Designing a minibinder against a bacterial phosphotyrosine phosphatase

How can one small protein complement both aromatic rings and charged side chains? This site on a bacterial low molecular weight phosphotyrosine protein phosphatase has loops rich in tyrosine beside helices bearing arginine and aspartate. Rings invite close packing, while charges need polar partners to replace the water they lose.

Target sequence: MIKVLFVCLGNICRSPTAEGIFKSIVSDLGLDSQFYIDSAGTSAYHVGETPDVRMRRAAQKRGYELNSNSRQFTTEDFTNFDHIVVMDKSNLRDVLSLDKSNLYKNRVSLMTDYSTNYRNSDVPDPYYGADDGFNIVIDILEESLKGFINSIV

Starting binder, our first working design: QEYISGAEELPKLSEGQEQKAKELLEKLIKEGILLNGNVEPLDDNHHMVELYFPLKNFISPDDIDPYDSYHKIYERFTKELSKVRAQLRKAVGV

Co-folded model of the target and the binder:
């Protein structure tokens, strides 16, 4: 069982979408029984909320269901997950700051490190700026997650 | 103008409830709390409200550490978003 956790700030846009896309990829490959897939946020601001309605709408049009409820990332996640994949550099800093023993940094990676076109950039927070931010998130995640699954299977 | 945005999913609104929501949005825009907002049907059973806040309202020159500024901006935003969501639900009676 490979355990994968996607992490962003609020766990209502980017990380639920990563979870939904990755579940779809895993299902299409017939690997459902080999993966445990979840998402979490570096903050508690949205705990208990479902994904942002705009994010859900954009994902649904692309064929993805987002069924998560926001939860906060905790230090138990370091031991419970084999891969902790963060959406941006601020998420990376936040997650690594919780690893006081410095034992788990090799489990943590940036989502776009698995992409050729978006390497070393952030998955942008769609709450800021342009009208099509939600579809931009999906485009980046589709490419990045295809690279991610290829790196581990 | 740079913004940060949120949304609210509501039950289907009557024409009167929709008008009350629009009036609240217009008031909040006049007060400088919002840059813009809209109310529209989402599906047969729901309406969606989009809320666009001026990002400058959440930036403080007293924020020194860039890491701290990131979190403080978002914290201030989520508090204001919560207030506006509550006002909206109260105005439409849900």
């Amino acid at each position: 069982m490979i355990k994968v956790l996607f992490v962003c700030l609020g766990n209502i846009c980017r990380s639920p979408t990563a979870e939904g896309i990755f579940k779809s990829i895993v299902s299409d490959l017939g690997l459902d029984s080999q993966f445990y897939i979840d998402s979490a946020g570096t903050s508690a601001y949205h705990v208990g909320e479902t994904p942002d309605v705009r994010m859900r709408r954009a994902a649904q049009k692309r064929g993805y269901e987002l069924n998560s409820n926001s939860r906060q990332f905790t230090t138990e996640d370091f031991t419970n997950f084999d891969h902790i994949v963060v959406m941006d550099k601020s998420n990376l800093r936040d997650v690594l700051s919780l690893d006081k023993s410095n034992l788990y940094k090799n489990r943590v990676s940036l989502m776009t490190d698995y992409s050729t076109n978006y390497r070393n950039s952030d998955v942008p927070d769609p709450y800021y700026g342009a009208d099509d931010g939600f579809n931009i998130v999906i485009d980046i995640l589709e490419e990045s997650l295809k690279g991610f699954i290829n790196s581990i299977v | 103008q740079e913004y940060i945005s949120g949304a609210e999913e509501l039950p289907k609104l009557s024409e009167g409830q929709e008008q009350k929501a629009k009036e609240l949005l217009e008031k909040l825009i006049k007060e400088g709390i919002l840059l813009n907002g809209n109310v529209e049907p989402l599906d047969d059973n729901h309406h969606m409200v989009e809320l666009y806040f001026p990002l400058k309202n959440f930036i403080s020159p007293d924020d020194i550490d860039p890491y701290d500024s990131y979190h403080k901006i978002y914290e201030r935003f989520t508090k204001e978003l919560s207030k506006v969501r509550a006002q909206l639900r109260k105005a439409v009676g849900v």

All structures and binding outcomes here are computer predictions, not measurements. Substitutions are always in the binder, and target residues are identified as such.

1. The first mutant combines S5Y, A7H and I73M. On the first strand, S5 hydrogen-bonds to target R54 and the Y127 backbone, and A7 rests against that arginine; I73, in the second helix, has no lasting contact. In the model, the set seems to diminish affinity greatly. No reliable complex emerges, so we can only suspect that rings crowd the strand.

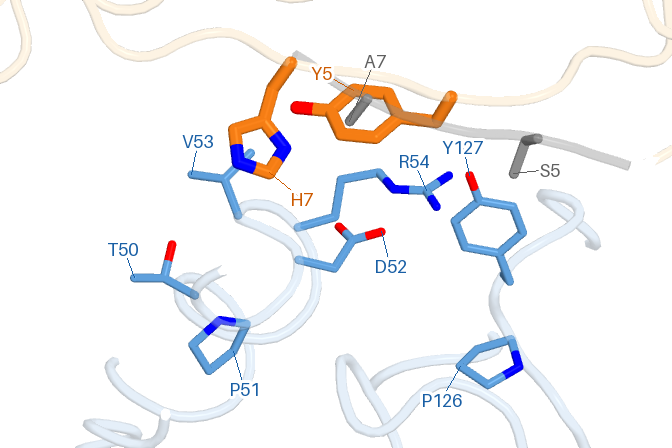
S5Y and A7H near target R54 and Y127, with old side chains gray, new ones orange and target residues blue. Each close-up shows one of several predicted models, with close polar atoms joined by dashes; a bond that most other predictions lack is treated as absent in the text.

2. Next come G6L, E9M and Y67I. G6 grazes target R54, E9 meets target V53 and forms a salt bridge with R56, and helical Y67 lies against target R93 and hydrogen-bonds to D94. The predicted effect on binding is strongly unfavorable. The placement is uncertain, but hydrocarbon-rich side chains could not reproduce those polar bonds.

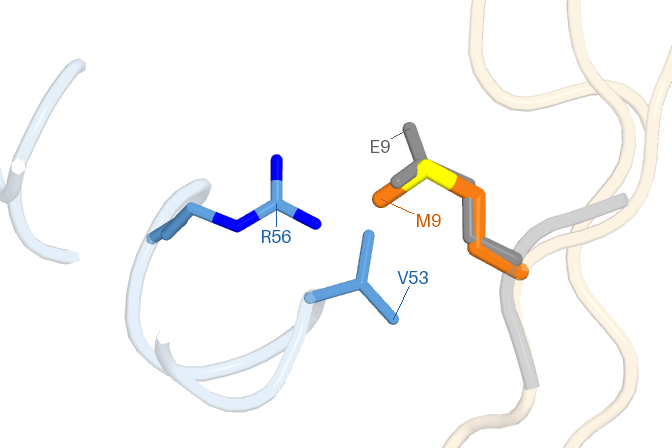
E9M, overlaid on the working design's pose, beside target V53 and R56.

3. A7L, E9A, E40D and E50M all alter the sheet. A7 and E50 contact target R54, while E9 and E40 pair with target R56 and R57, respectively. With these in place, predicted engagement is far worse than the working design's. No dependable pose results; removing or shortening acids opposite arginines is a plausible cause.

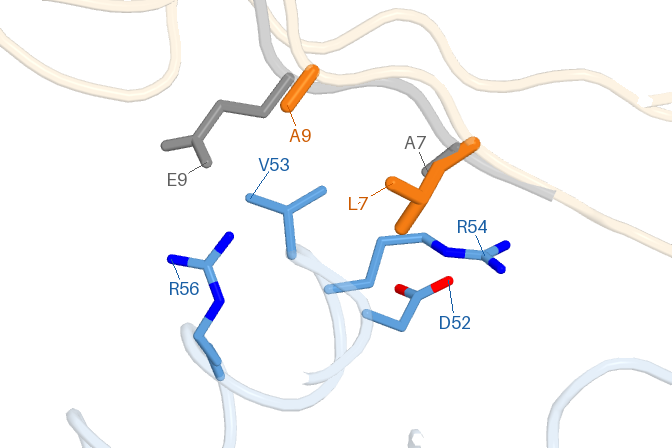
A7L and E9A, overlaid on the working design's pose, near target V53, R54 and R56.

4. Y67K, Y70G and Y74K replace tyrosines along the second helix. Y67 contacts target R93 and D94, Y70 target L9 and S90, and Y74 target L9, Y45, H46 and Y127. This mutant is predicted to be a much weaker binder. It cannot be placed with confidence, perhaps because neither lysine nor glycine offers a broad packing face.

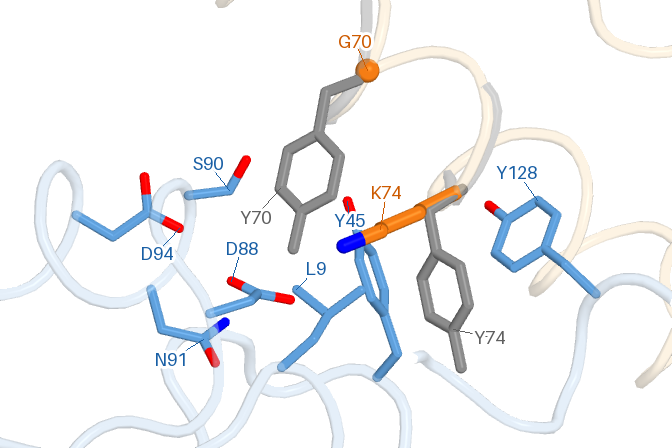
Y74K and Y70G, overlaid on the working design's pose, near target L9, Y45 and S90.

5. Consider G6W, Y67Q and Y70H. G6 only brushes target R54, while the tyrosines cover target L9, S90, R93 and D94. Predicted affinity falls sharply. W6 reaches target I12, H46, E49 and Y127, and Q67 hydrogen-bonds to target R93 and D94, but H70 makes only glancing contact. E40, L42 and M48 lose contacts with target V53 or R57, suggesting that the tryptophan displaces the sheet.

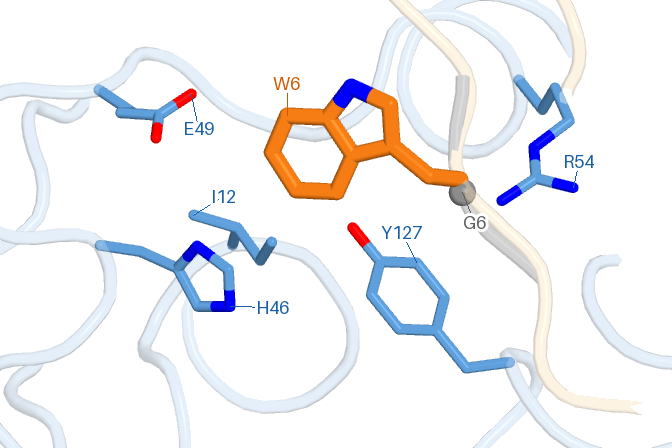
G6W among target I12, H46, E49 and Y127.

6. Now take E8L, Y67H and T78V. E8 has no stable partner, Y67 bonds to target D94, and helical T78 lies against target Y45. Modelled affinity appears to improve, and this becomes the working design. H67 keeps the bond and packs against target S90 and R93, while L8 remains out of contact. Valine swaps threonine's hydroxyl for a methyl, which may suit target Y45, though no substitution is tested alone.

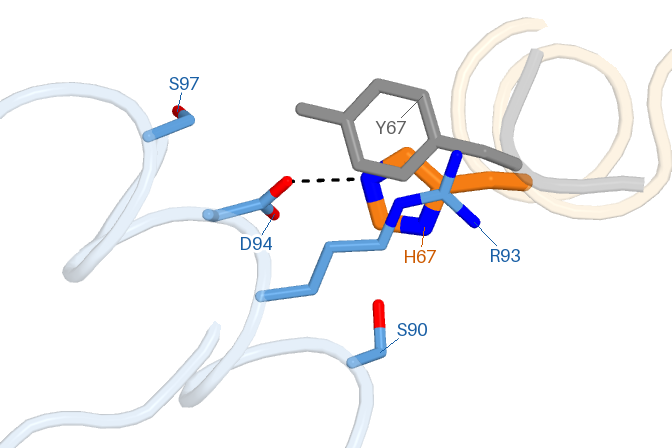
Y67H beside target S90, R93 and D94.

7. This mutant carries Y3I, I4Q, D65M and E75S. Y3 hydrogen-bonds to target G129, I4 nestles against target Y127 and Y128, loop residue D65 skims target R93, and E75 meets target Y45. The computed effect is unfavorable. I3 and S75 keep their partners and E2 gains a bond to target Y128, but M65 has no steady contact and Q4 scarcely reaches the tyrosines. Weaker nonpolar packing may be responsible.

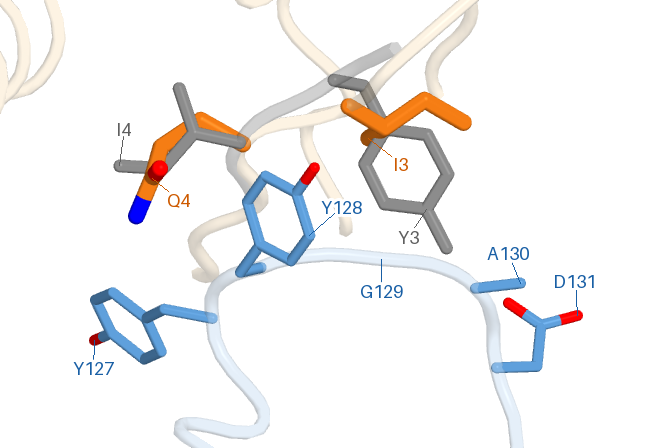
Y3I and I4Q near target Y127, Y128 and G129.

8. S60N and I64T change loop residues with no regular target contact, and H67Y replaces the histidine bonded to target D94. The target is predicted to be engaged about as well as before, and the working design stays. Y67 preserves the bond, although L55 leaves target Y128. Either ring apparently serves, which cautions against crediting histidine for the gain in mutant 6.

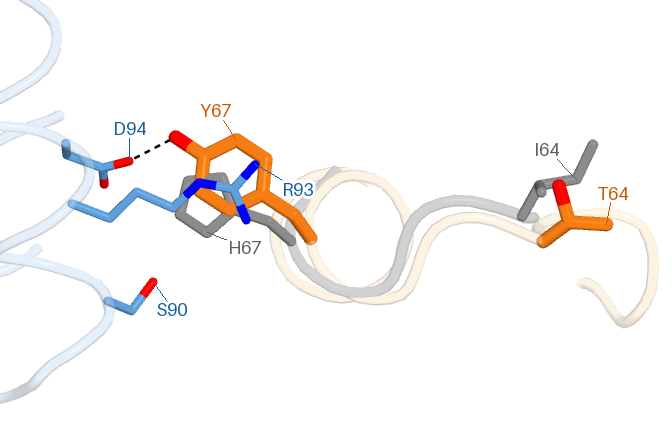
H67Y and I64T, with target S90, R93 and D94.

9. Next are E40R, M48I and V78I. E40 pairs with target R57, M48 on the third strand now touches target V53 and R54, and V78 meets target Y45. The mutant is a weaker binder in the prediction. R40 loses its partner, as expected of like charges; I48 retains only target V53, and I78 makes marginal contact. The salt bridge from R85 to target E49 also disappears, as does E50's packing, so several losses may contribute.

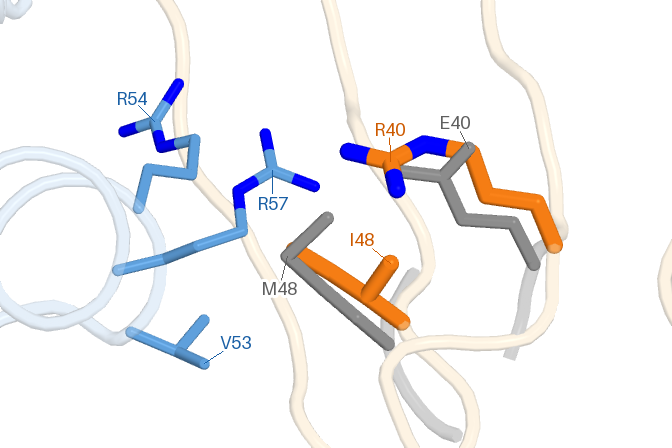
M48I and E40R opposite target V53, R54 and R57.

10. Here we have M48V, I64D, H71D and E75D. M48 touches target V53 and R54, I64 has no steady partner, H71 hydrogen-bonds to target D94, and E75 lies against target Y45. Computed affinity drops steeply. D75 gains a hydrogen bond to that tyrosine, but V48 keeps only target V53, and positions 67 and 71 both release target D94. Repulsion between that acid and D71 is a reasonable inference.

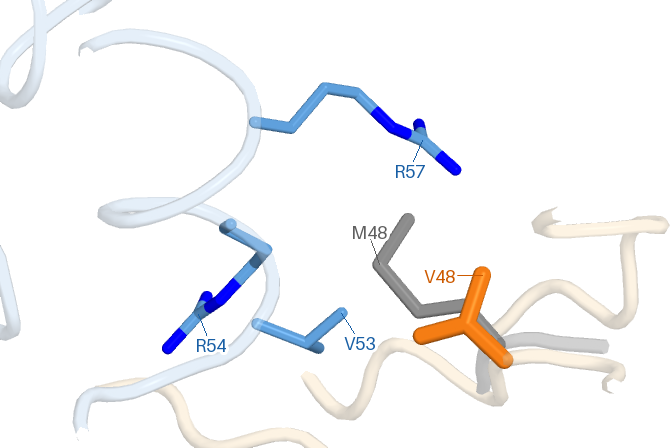
M48V near target V53, R54 and R57.

11. E50K, D65E, Y70G and F77A come together. E50 contacts target R54, D65 grazes target R93, and Y70 and F77 pack against target L9 and Y127, respectively. The model suggests greatly diminished affinity. E65 changes little, but K50 leaves the arginine, and glycine and alanine give up the rings' packing. New contacts from L42 and Y52 apparently cannot compensate.

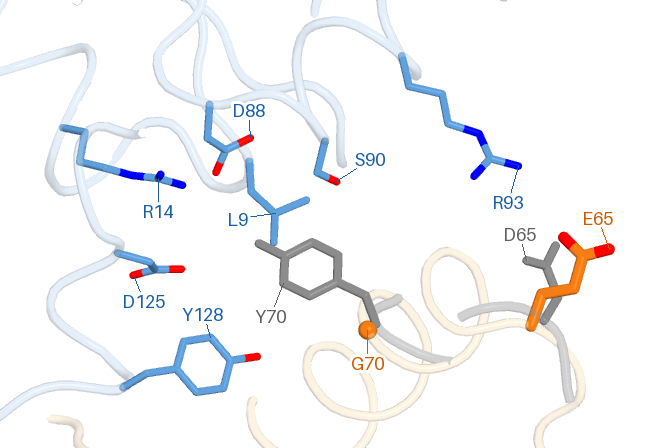
Y70G and D65E near target L9, R93 and Y128.

12. Now consider S5E, E40D, M48I and F77W. S5 bonds to target R54 and Y127, E40 pairs with target R57, M48 meets target V53 and R54, and F77 rests on target Y127. The predicted effect is strongly unfavorable. E5 gains a salt bridge to target R54 but keeps only its backbone-to-backbone bond with Y127; I48 and W77 retain their partners. D40, probably too short, loses target R57. These changes only partly explain so large a decline.

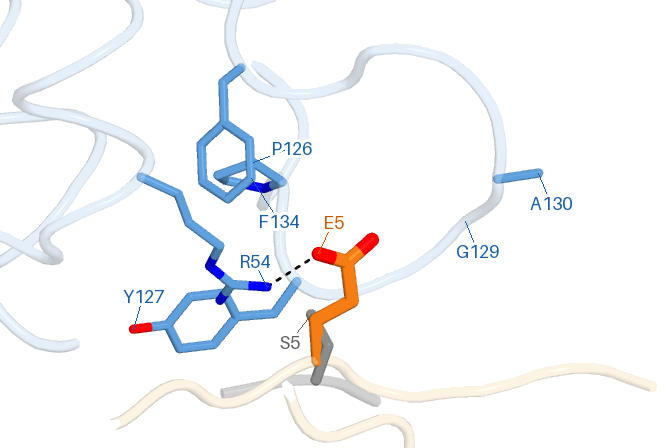
S5E beside target R54 and Y127.

13. M48V, H67D and V78T alter residues facing target V53 and R54, target D94, and target Y45, respectively. Modelled engagement is worse than the working design's. D67 trades the bond to target D94 for a salt bridge with R93, and T78 keeps its partner. V48 makes little contact and E40 loses target R57, so methionine's reach may help seat the sheet.

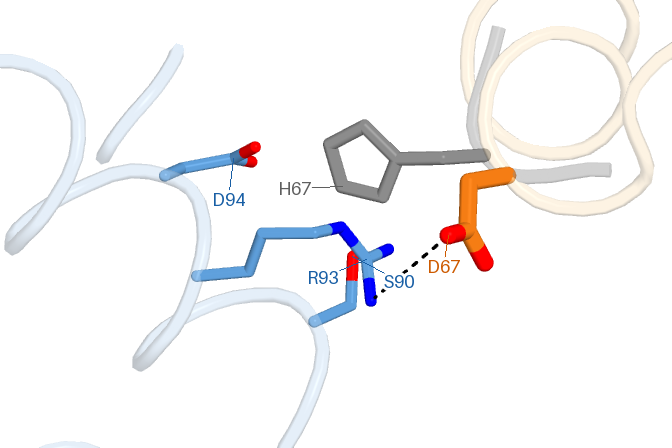
H67D among target S90, R93 and D94.

14. This mutant combines Y3L, S69A, I73T and S82K. Y3 packs against target G129 and bonds to its backbone; the others, in the second helix, have no persistent contacts. It is predicted to be a stronger binder and becomes the working design. L3 keeps the packing without the bond, while A69 and T73 remain out of contact. K82 hydrogen-bonds to the backbone of target Y45, and V78 adds target H46. Lysine's length may anchor the helix, though its contribution is not isolated.

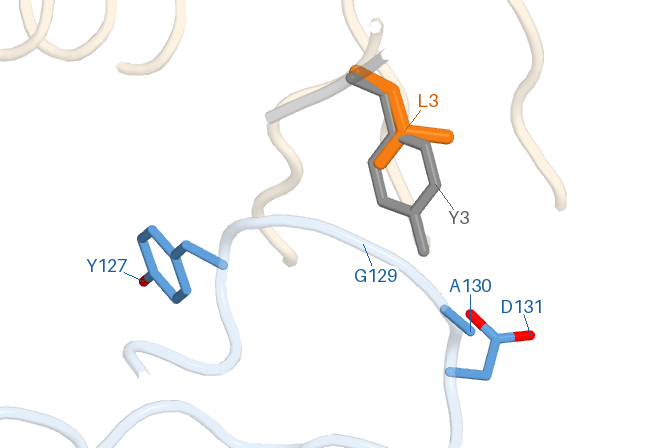
Y3L near target Y127 and G129.

15. Take A7E, E40Y, L42Q and E50K. A7 and E50 contact target R54, E40 pairs with target R57, and L42 covers target V53. Predicted affinity goes down markedly. No trustworthy pose is found, but a lost salt bridge and a lysine facing arginine are plausible liabilities.

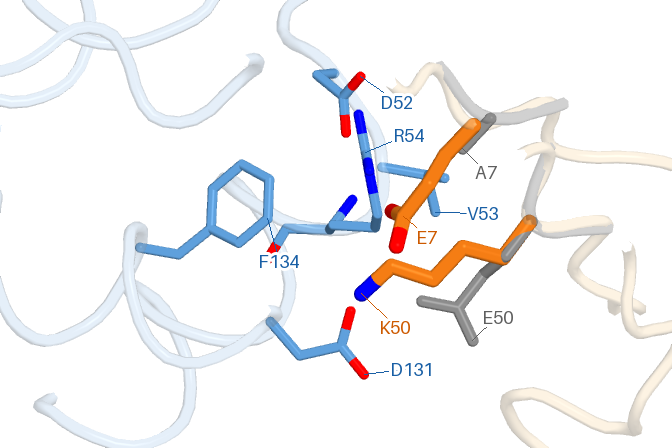
A7E and E50K, overlaid on the working design's pose, near target V53 and R54.

The best design overall is mutant 14, carrying Y3L, E8L, Y67H, S69A, I73T, T78V and S82K. Its modelled interface is confident, and its predicted binding is far better than the starting design's.

Final sequence: QELISGALELPKLSEGQEQKAKELLEKLIKEGILLNGNVEPLDDNHHMVELYFPLKNFISPDDIDPHDAYHKTYERFVKELKKVRAQLRKAVGV

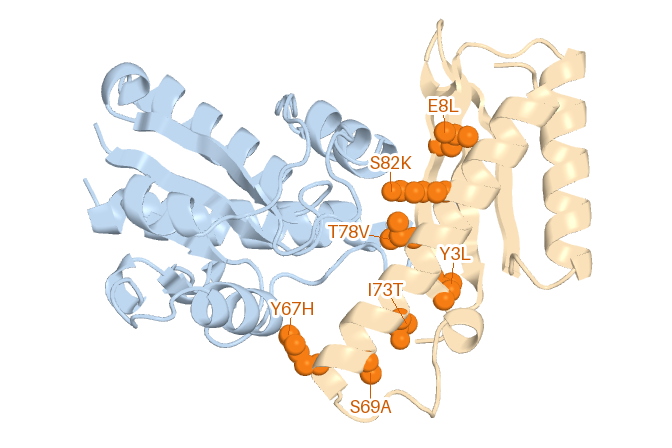
The final complex, with target pale blue, binder pale orange and side chains that differ from the start as orange spheres.

What does this target want? Since substitutions came in groups, each preference is an inference. On the sheet, the predictions favor nonpolar I4 against target Y127 and Y128, and small residues at 5 to 7, with S5 bonding to the target backbone. They favor glutamates at 9, 40 and 50 facing the target's arginines, and L42 and M48 over target V53.

Along the helix, they favor histidine or tyrosine at 67 and histidine at 71 for target D94, and the rings of Y70, Y74 and F77 against target L9 and Y127. V78 and K82 suit target Y45, and R85 pairs with target E49. The predictions discourage bulk at 5 to 7, shortened or reversed charges opposite the arginines, acids beside target D94, and stripping the helix of its rings.